Biochemist: One arginine stands out on a strand of our target, a DUF3122 domain-containing protein from Cyanophyceae: the starting minibinder surrounds it with an isoleucine, a glutamate and an arginine of its own.

The target sequence is MLGFTCPAQARLQEIEEAPEQMVYQSRQAVRDQQNQTWQIIAYQRVKAGQISDPYLRVVGFPGIVRIDAELPLIMSNALGDRFAAPPAFDNLFTDTTHPESHIAQYDLADVIPRLNIAVPLRLEIPSPEKAVINISPSALFEWQNLSRTSQGKTQE

The binder starts as SEEKKEELLKVLKELKRINRYFGFIDLEEIVNGGIEYAEKGDYESAAKQIEKGDKLFNEDYKEEVPEEDRREILELFKKALKILEELIQ

Structural biologist: That is target Arg57. Every structure and binding verdict here comes from computation, not experiment. Each trial is compared with the baseline, the best design so far.

Biochemist: Take Gln49Ile with Asp60Pro, in binder helix 3. Gln49 hydrogen-bonds to the backbone of target Glu17, while Asp60 grazes target Gln13.

Structural biologist: The pair ranks far worse. Ile49 only brushes target Glu17 and Ala18, and Pro60 has no lasting contact. Isoleucine's side chain cannot hydrogen-bond and proline may distort the helix, so either could be responsible.

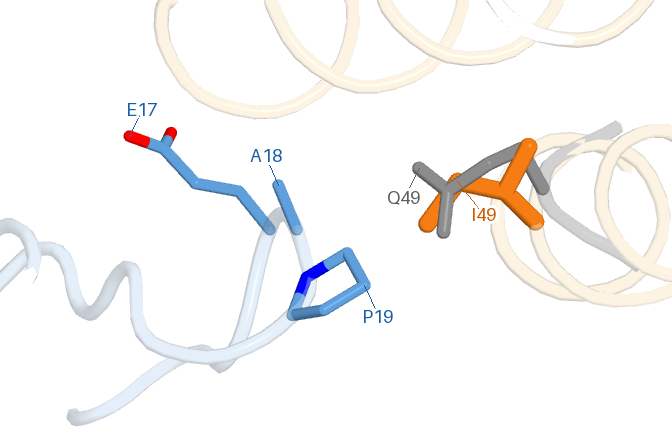
Gln49Ile near target Glu17, Ala18 and Pro19, with the old side chain gray, the new one orange and target residues blue. Here and below, any dashes link polar atoms that lie close in one sampled model; the discussion ignores those that don't recur across predictions.

Biochemist: What about Tyr61Trp, also in helix 3? The tyrosine rests against target Arg27.

Structural biologist: The modelled interface deteriorates. Tryptophan still meets Arg27, but binder Glu29 leaves target Arg45, and binder Arg20 loses its hydrogen bond to target Leu92. Perhaps the larger ring nudges the binder aside.

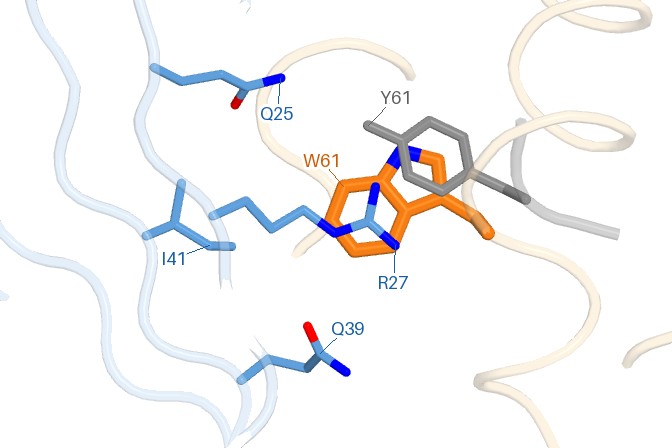
Tyr61Trp beside target Gln25, Arg27, Gln39 and Ile41.

Biochemist: In helix 2, Ile25Leu comes with Glu28Trp. Ile25 nestles among target Gln25, Ile41, Tyr43 and Arg57, its backbone bonded to target Arg45. Glu28 forms a salt bridge with Arg57.

Structural biologist: This is predicted to diminish binding sharply. The binder shifts, both new residues lean on target Phe93, and Leu25 keeps only Arg57 of the old partners. Losing the packing and the bridge could both matter.

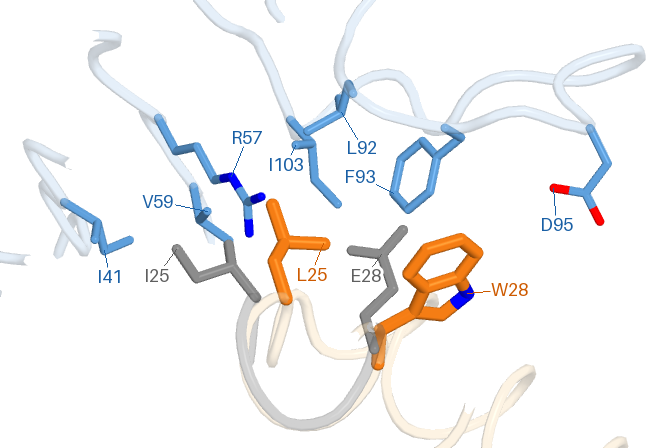
Ile25Leu and Glu28Trp, with target residues including Ile41, Arg57 and Phe93.

Biochemist: And Ile25Leu alone, in that same cluster?

Structural biologist: It ranks far worse, and no reliable binding arrangement emerges, so I cannot describe its contacts. Leucine matches isoleucine in size but branches farther from the backbone, which suggests that shape matters here.

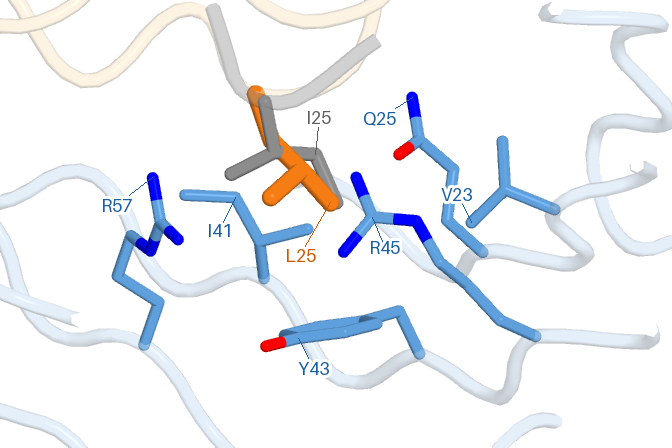
Ile25Leu among target Val23, Gln25, Ile41, Tyr43, Arg45 and Arg57.

Biochemist: Gly23Val lies in the loop before helix 2. The glycine skims target Arg27, Ile41 and Val59.

Structural biologist: That is computed to be strongly unfavorable. Valine touches Val59 and makes a backbone hydrogen bond to Arg27, yet binder Arg20 and Glu29 lose contacts. The turn may need glycine's small size or backbone freedom.

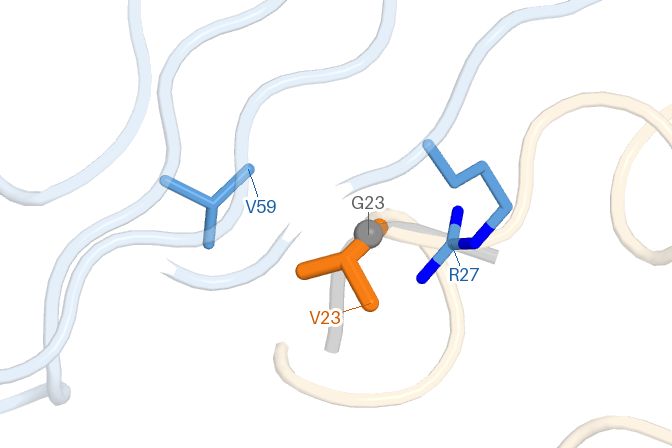
Gly23Val beside target Arg27 and Val59.

Biochemist: How does Tyr21Lys fare? In helix 1, Tyr21 lies against target Pro62 and His102, with a backbone hydrogen bond to the histidine.

Structural biologist: It ranks about the same. Lysine keeps the Pro62 contact and the backbone bond, so the ring seems dispensable.

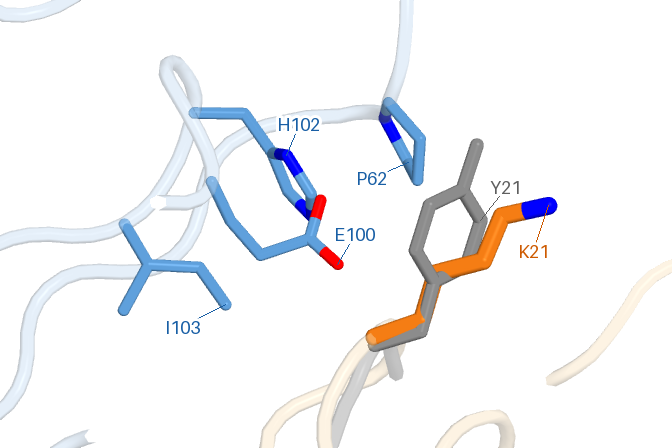
Tyr21Lys near target Pro62, Glu100, His102 and Ile103.

Biochemist: Lys52Ala is in helix 3. The lysine makes a salt bridge with target Glu16 and hydrogen-bonds to its backbone.

Structural biologist: The design is predicted to bind much more weakly. Alanine has no steady partner, and no other contacts change, so the long, positive side chain probably anchors this helix to the acidic strand.

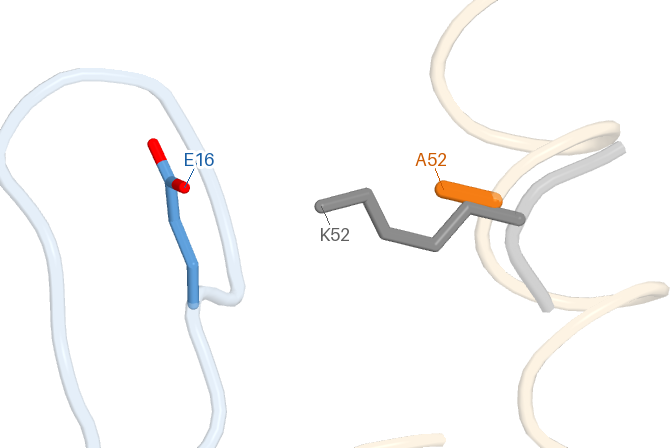
Lys52Ala opposite target Glu16.

Biochemist: Now Ile25Leu comes with Asp26Trp. Next to the isoleucine's cluster, Asp26 touches target Ile15 and hydrogen-bonds to target Gln25.

Structural biologist: The modelled interface deteriorates greatly. Leu25 retains only target Tyr43 and Arg57, while Trp26 keeps Ile15 but lacks the hydrogen bond. Leucine alone is already costly, so tryptophan's share is unclear.

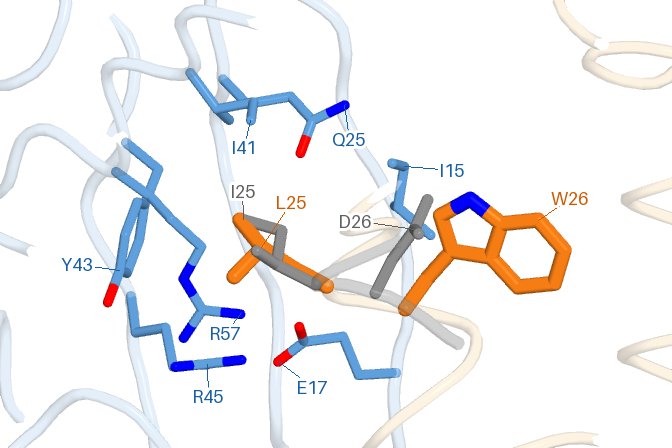
Ile25Leu and Asp26Trp, with target residues including Ile15, Gln25, Tyr43 and Arg57.

Biochemist: What of Ile18Leu with Asn19Phe? Neither of these helix 1 residues has a regular target partner.

Structural biologist: Predicted binding is essentially unchanged. The replacements find no partners either, which probably explains it.

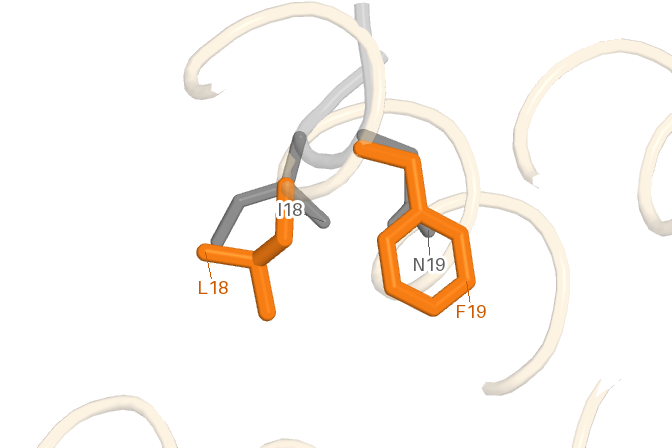
Ile18Leu and Asn19Phe, with no target residue close enough to draw.

Biochemist: Consider Glu29Trp with Leu56Phe. Glu29, in helix 2, hydrogen-bonds to target Gln21 and touches target Arg45 and the like-charged Glu17. Leu56, in helix 3, meets target Ile15.

Structural biologist: Together they are computed to be unfavorable. Trp29 spreads over those same partners and target Thr94, and Phe56 stays on Ile15. However, the Gln21 hydrogen bond goes, as does binder Ile25's backbone bond to Arg45. Added bulk may not repay those losses, though neither swap is isolated.

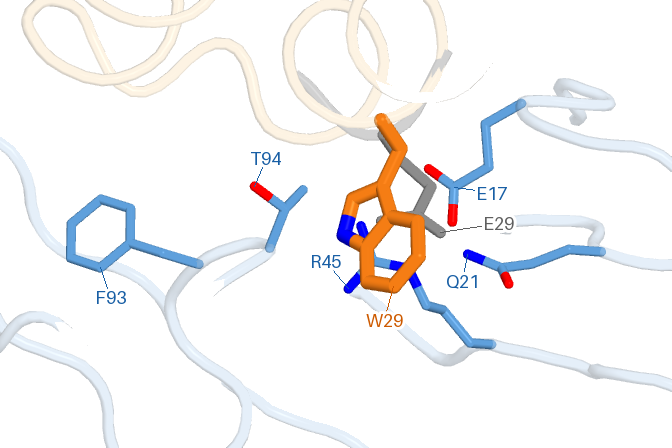
Glu29Trp among target Glu17, Gln21, Arg45, Phe93 and Thr94.

Biochemist: Asp60Lys returns to the helix 3 aspartate that grazes target Gln13.

Structural biologist: It is predicted to boost binding, and joins the baseline. Lys60 hydrogen-bonds to Gln13, and binder Gly23 gains a backbone bond to target Arg27. Lysine's longer reach probably closes a gap that aspartate leaves open.

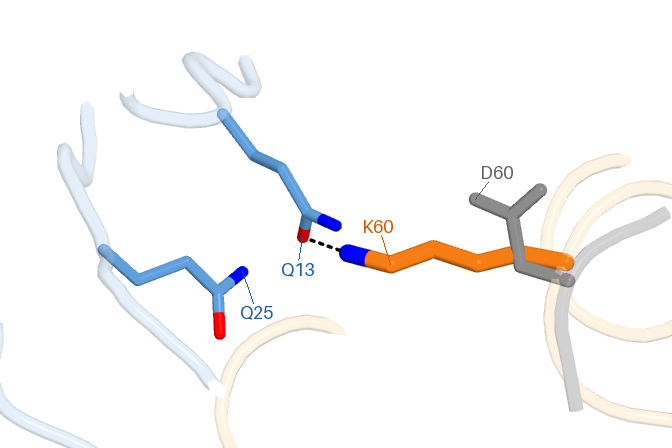
Asp60Lys near target Gln13 and Gln25.

Biochemist: Then Tyr21Asn with Phe24His? Tyr21 contacts target Pro62 and His102, and Phe24, in the loop, lies against target Arg27.

Structural biologist: The modelled interface improves, so both swaps enter the baseline alongside Lys60. Asn21 preserves the tyrosine's contacts, backbone bond included, while His24 hardly reaches Arg27. Binder Phe22 now meets target Pro62, and binder Pro66 meets target Phe61. Smaller side chains may let the binder settle against that target loop, but I cannot credit either swap separately.

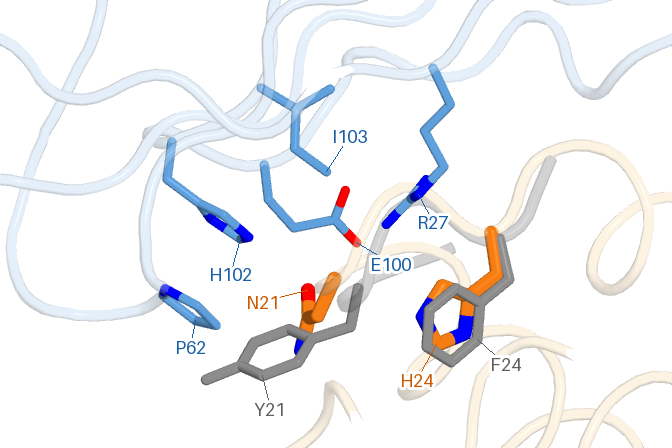
Tyr21Asn and Phe24His, with target residues including Arg27, Pro62 and His102.

Biochemist: What does Phe22Tyr do? At the end of helix 1, Phe22 touches target Pro62 and bonds through its backbone to target Arg27.

Structural biologist: It is computed to be neutral. Tyrosine keeps both and adds target Phe61, while binder Leu56 slips off target Ile15. Either ring seems acceptable, and Phe22 stays.

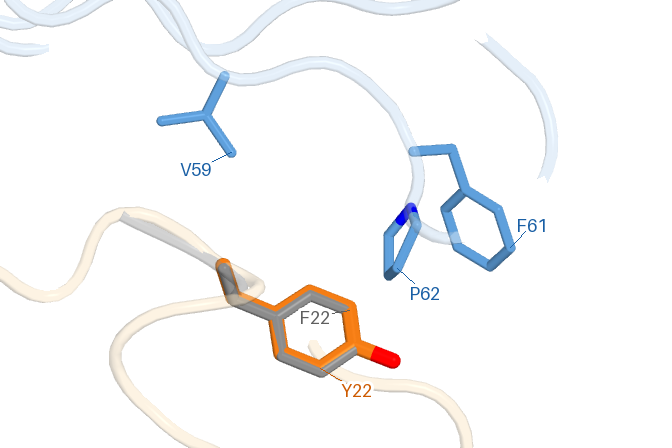
Phe22Tyr beside target Val59, Phe61 and Pro62.

Biochemist: Asn32Lys changes a helix 2 residue with no stable target contact.

Structural biologist: The design ranks level with the baseline. Lysine also finds nothing to hold, so its charge probably goes unused.

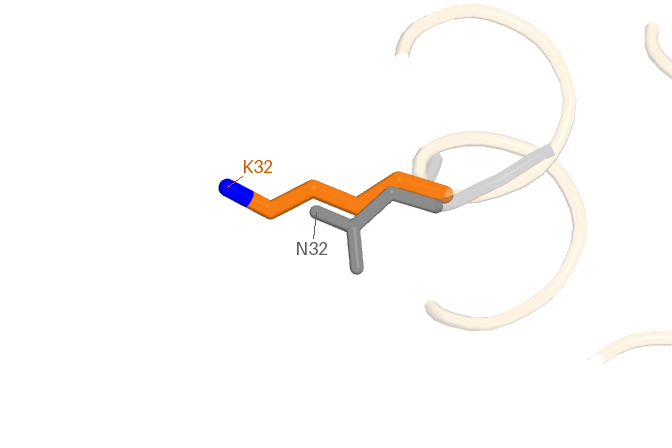
Asn32Lys, with no target residue near enough to show.

Biochemist: And Gly34Ala, also in helix 2 and clear of the target?

Structural biologist: The modelled interface holds steady. Alanine generally suits helices better than glycine, but it adds no target contact here.

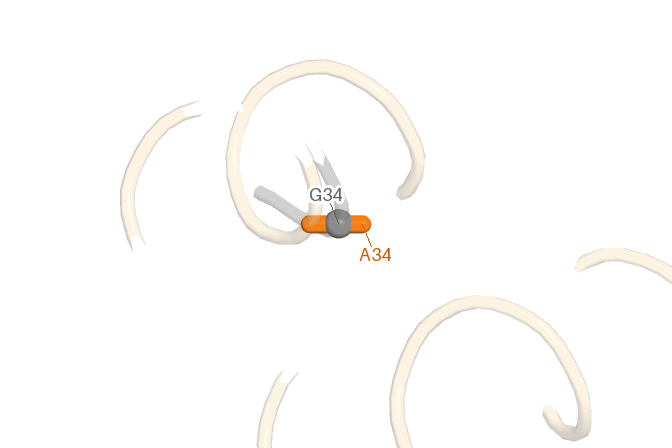
Gly34Ala, with no target residue within drawing range.

Biochemist: Take Arg20Met with Glu64Lys. Arg20, in helix 1, sits near the like-charged target Arg57 but now forms a salt bridge with target Glu100. Glu64, in helix 3, pairs with target Arg27.

Structural biologist: That design is predicted to bind far more weakly. The binder shifts: Met20 lies against target Leu92, Phe93 and Ile103, Lys64 has no partner, and binder Phe22 leaves target Pro62. Both original bridges vanish, and Arg27 may repel the lysine, but the swaps' effects cannot be separated.

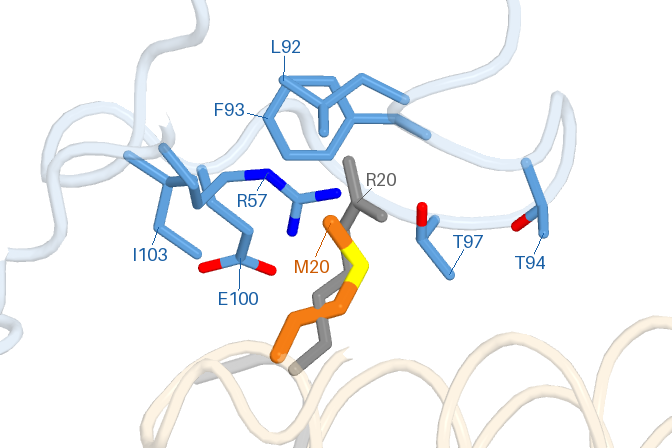
Arg20Met, with target residues including Arg57, Leu92, Phe93, Glu100 and Ile103.

Biochemist: Glu39Lys reverses a charge in helix 2, where the glutamate has no consistent target partner.

Structural biologist: Predicted binding hardly moves. Lysine stays unengaged too, so charge seems to matter little at this spot.

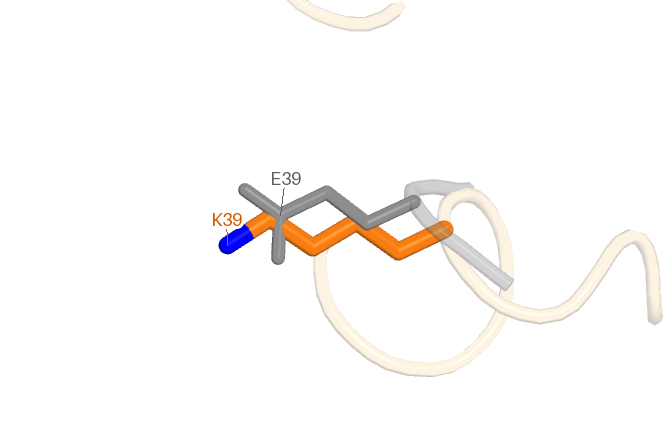
Glu39Lys, with no target residue close enough to appear.

Biochemist: What about Tyr37Phe? This helix 2 tyrosine just brushes target Pro19.

Structural biologist: It ranks much the same. Phenylalanine loses that faint touch, and contacts around binder residues 20 to 22 rearrange without net benefit. The hydroxyl appears unimportant.

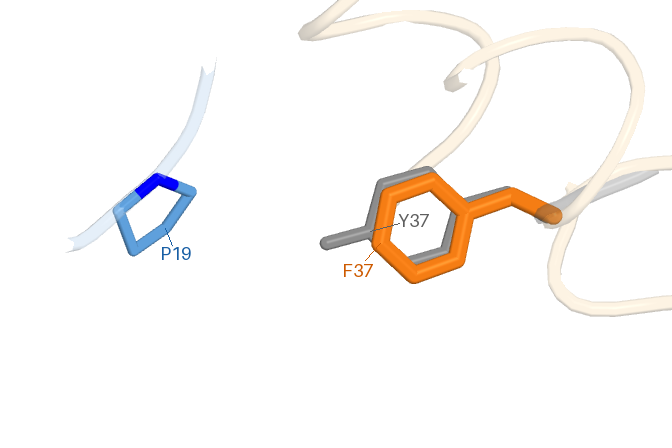
Tyr37Phe near target Pro19.

Biochemist: Which design comes out best overall?

Structural biologist: The one carrying Asp60Lys, Tyr21Asn and Phe24His. It ranks better than the start, and its interface is predicted with confidence.

Its sequence is SEEKKEELLKVLKELKRINRNFGHIDLEEIVNGGIEYAEKGDYESAAKQIEKGDKLFNEKYKEEVPEEDRREILELFKKALKILEELIQ

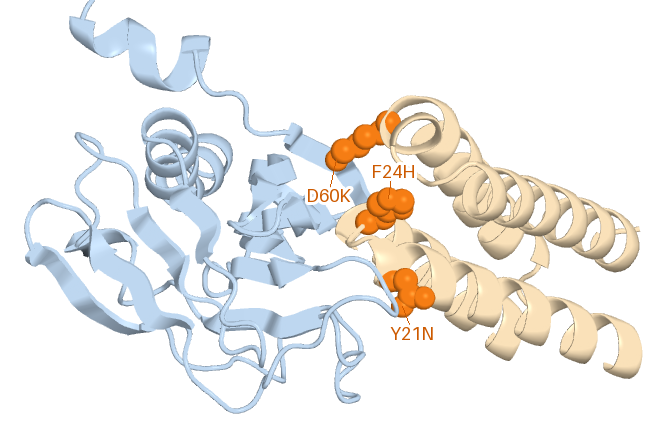
The final complex, with the target pale blue, the binder pale orange and side chains that differ from the start as orange spheres.

Biochemist: So what does this target want from a binder?

Structural biologist: The predictions favor isoleucine at binder position 25, fitted among target Gln25, Ile41, Tyr43 and Arg57, with glycine at 23 in the preceding loop. They favor long hydrogen-bond donors along helix 3: Lys52 for the backbone of target Glu16 and Lys60 for target Gln13. Tyrosine is preferred to tryptophan at 61, against target Arg27. By target Pro62, they favor Asn21 and His24 as a pair, and accept either phenylalanine or tyrosine at 22.

The evidence is less direct for binder Arg20, Asp26, Glu28, Glu29, Gln49, Leu56 and Glu64, which change only in paired swaps. Still, the predictions favor keeping them, including the glutamates at 28 and 64 that pair with target Arg57 and Arg27. Swaps away from the contact surface bring no computed gain. The models argue against leucine at 25, valine at 23 and alanine at 52, and give no support to trading polar contacts for hydrophobic bulk.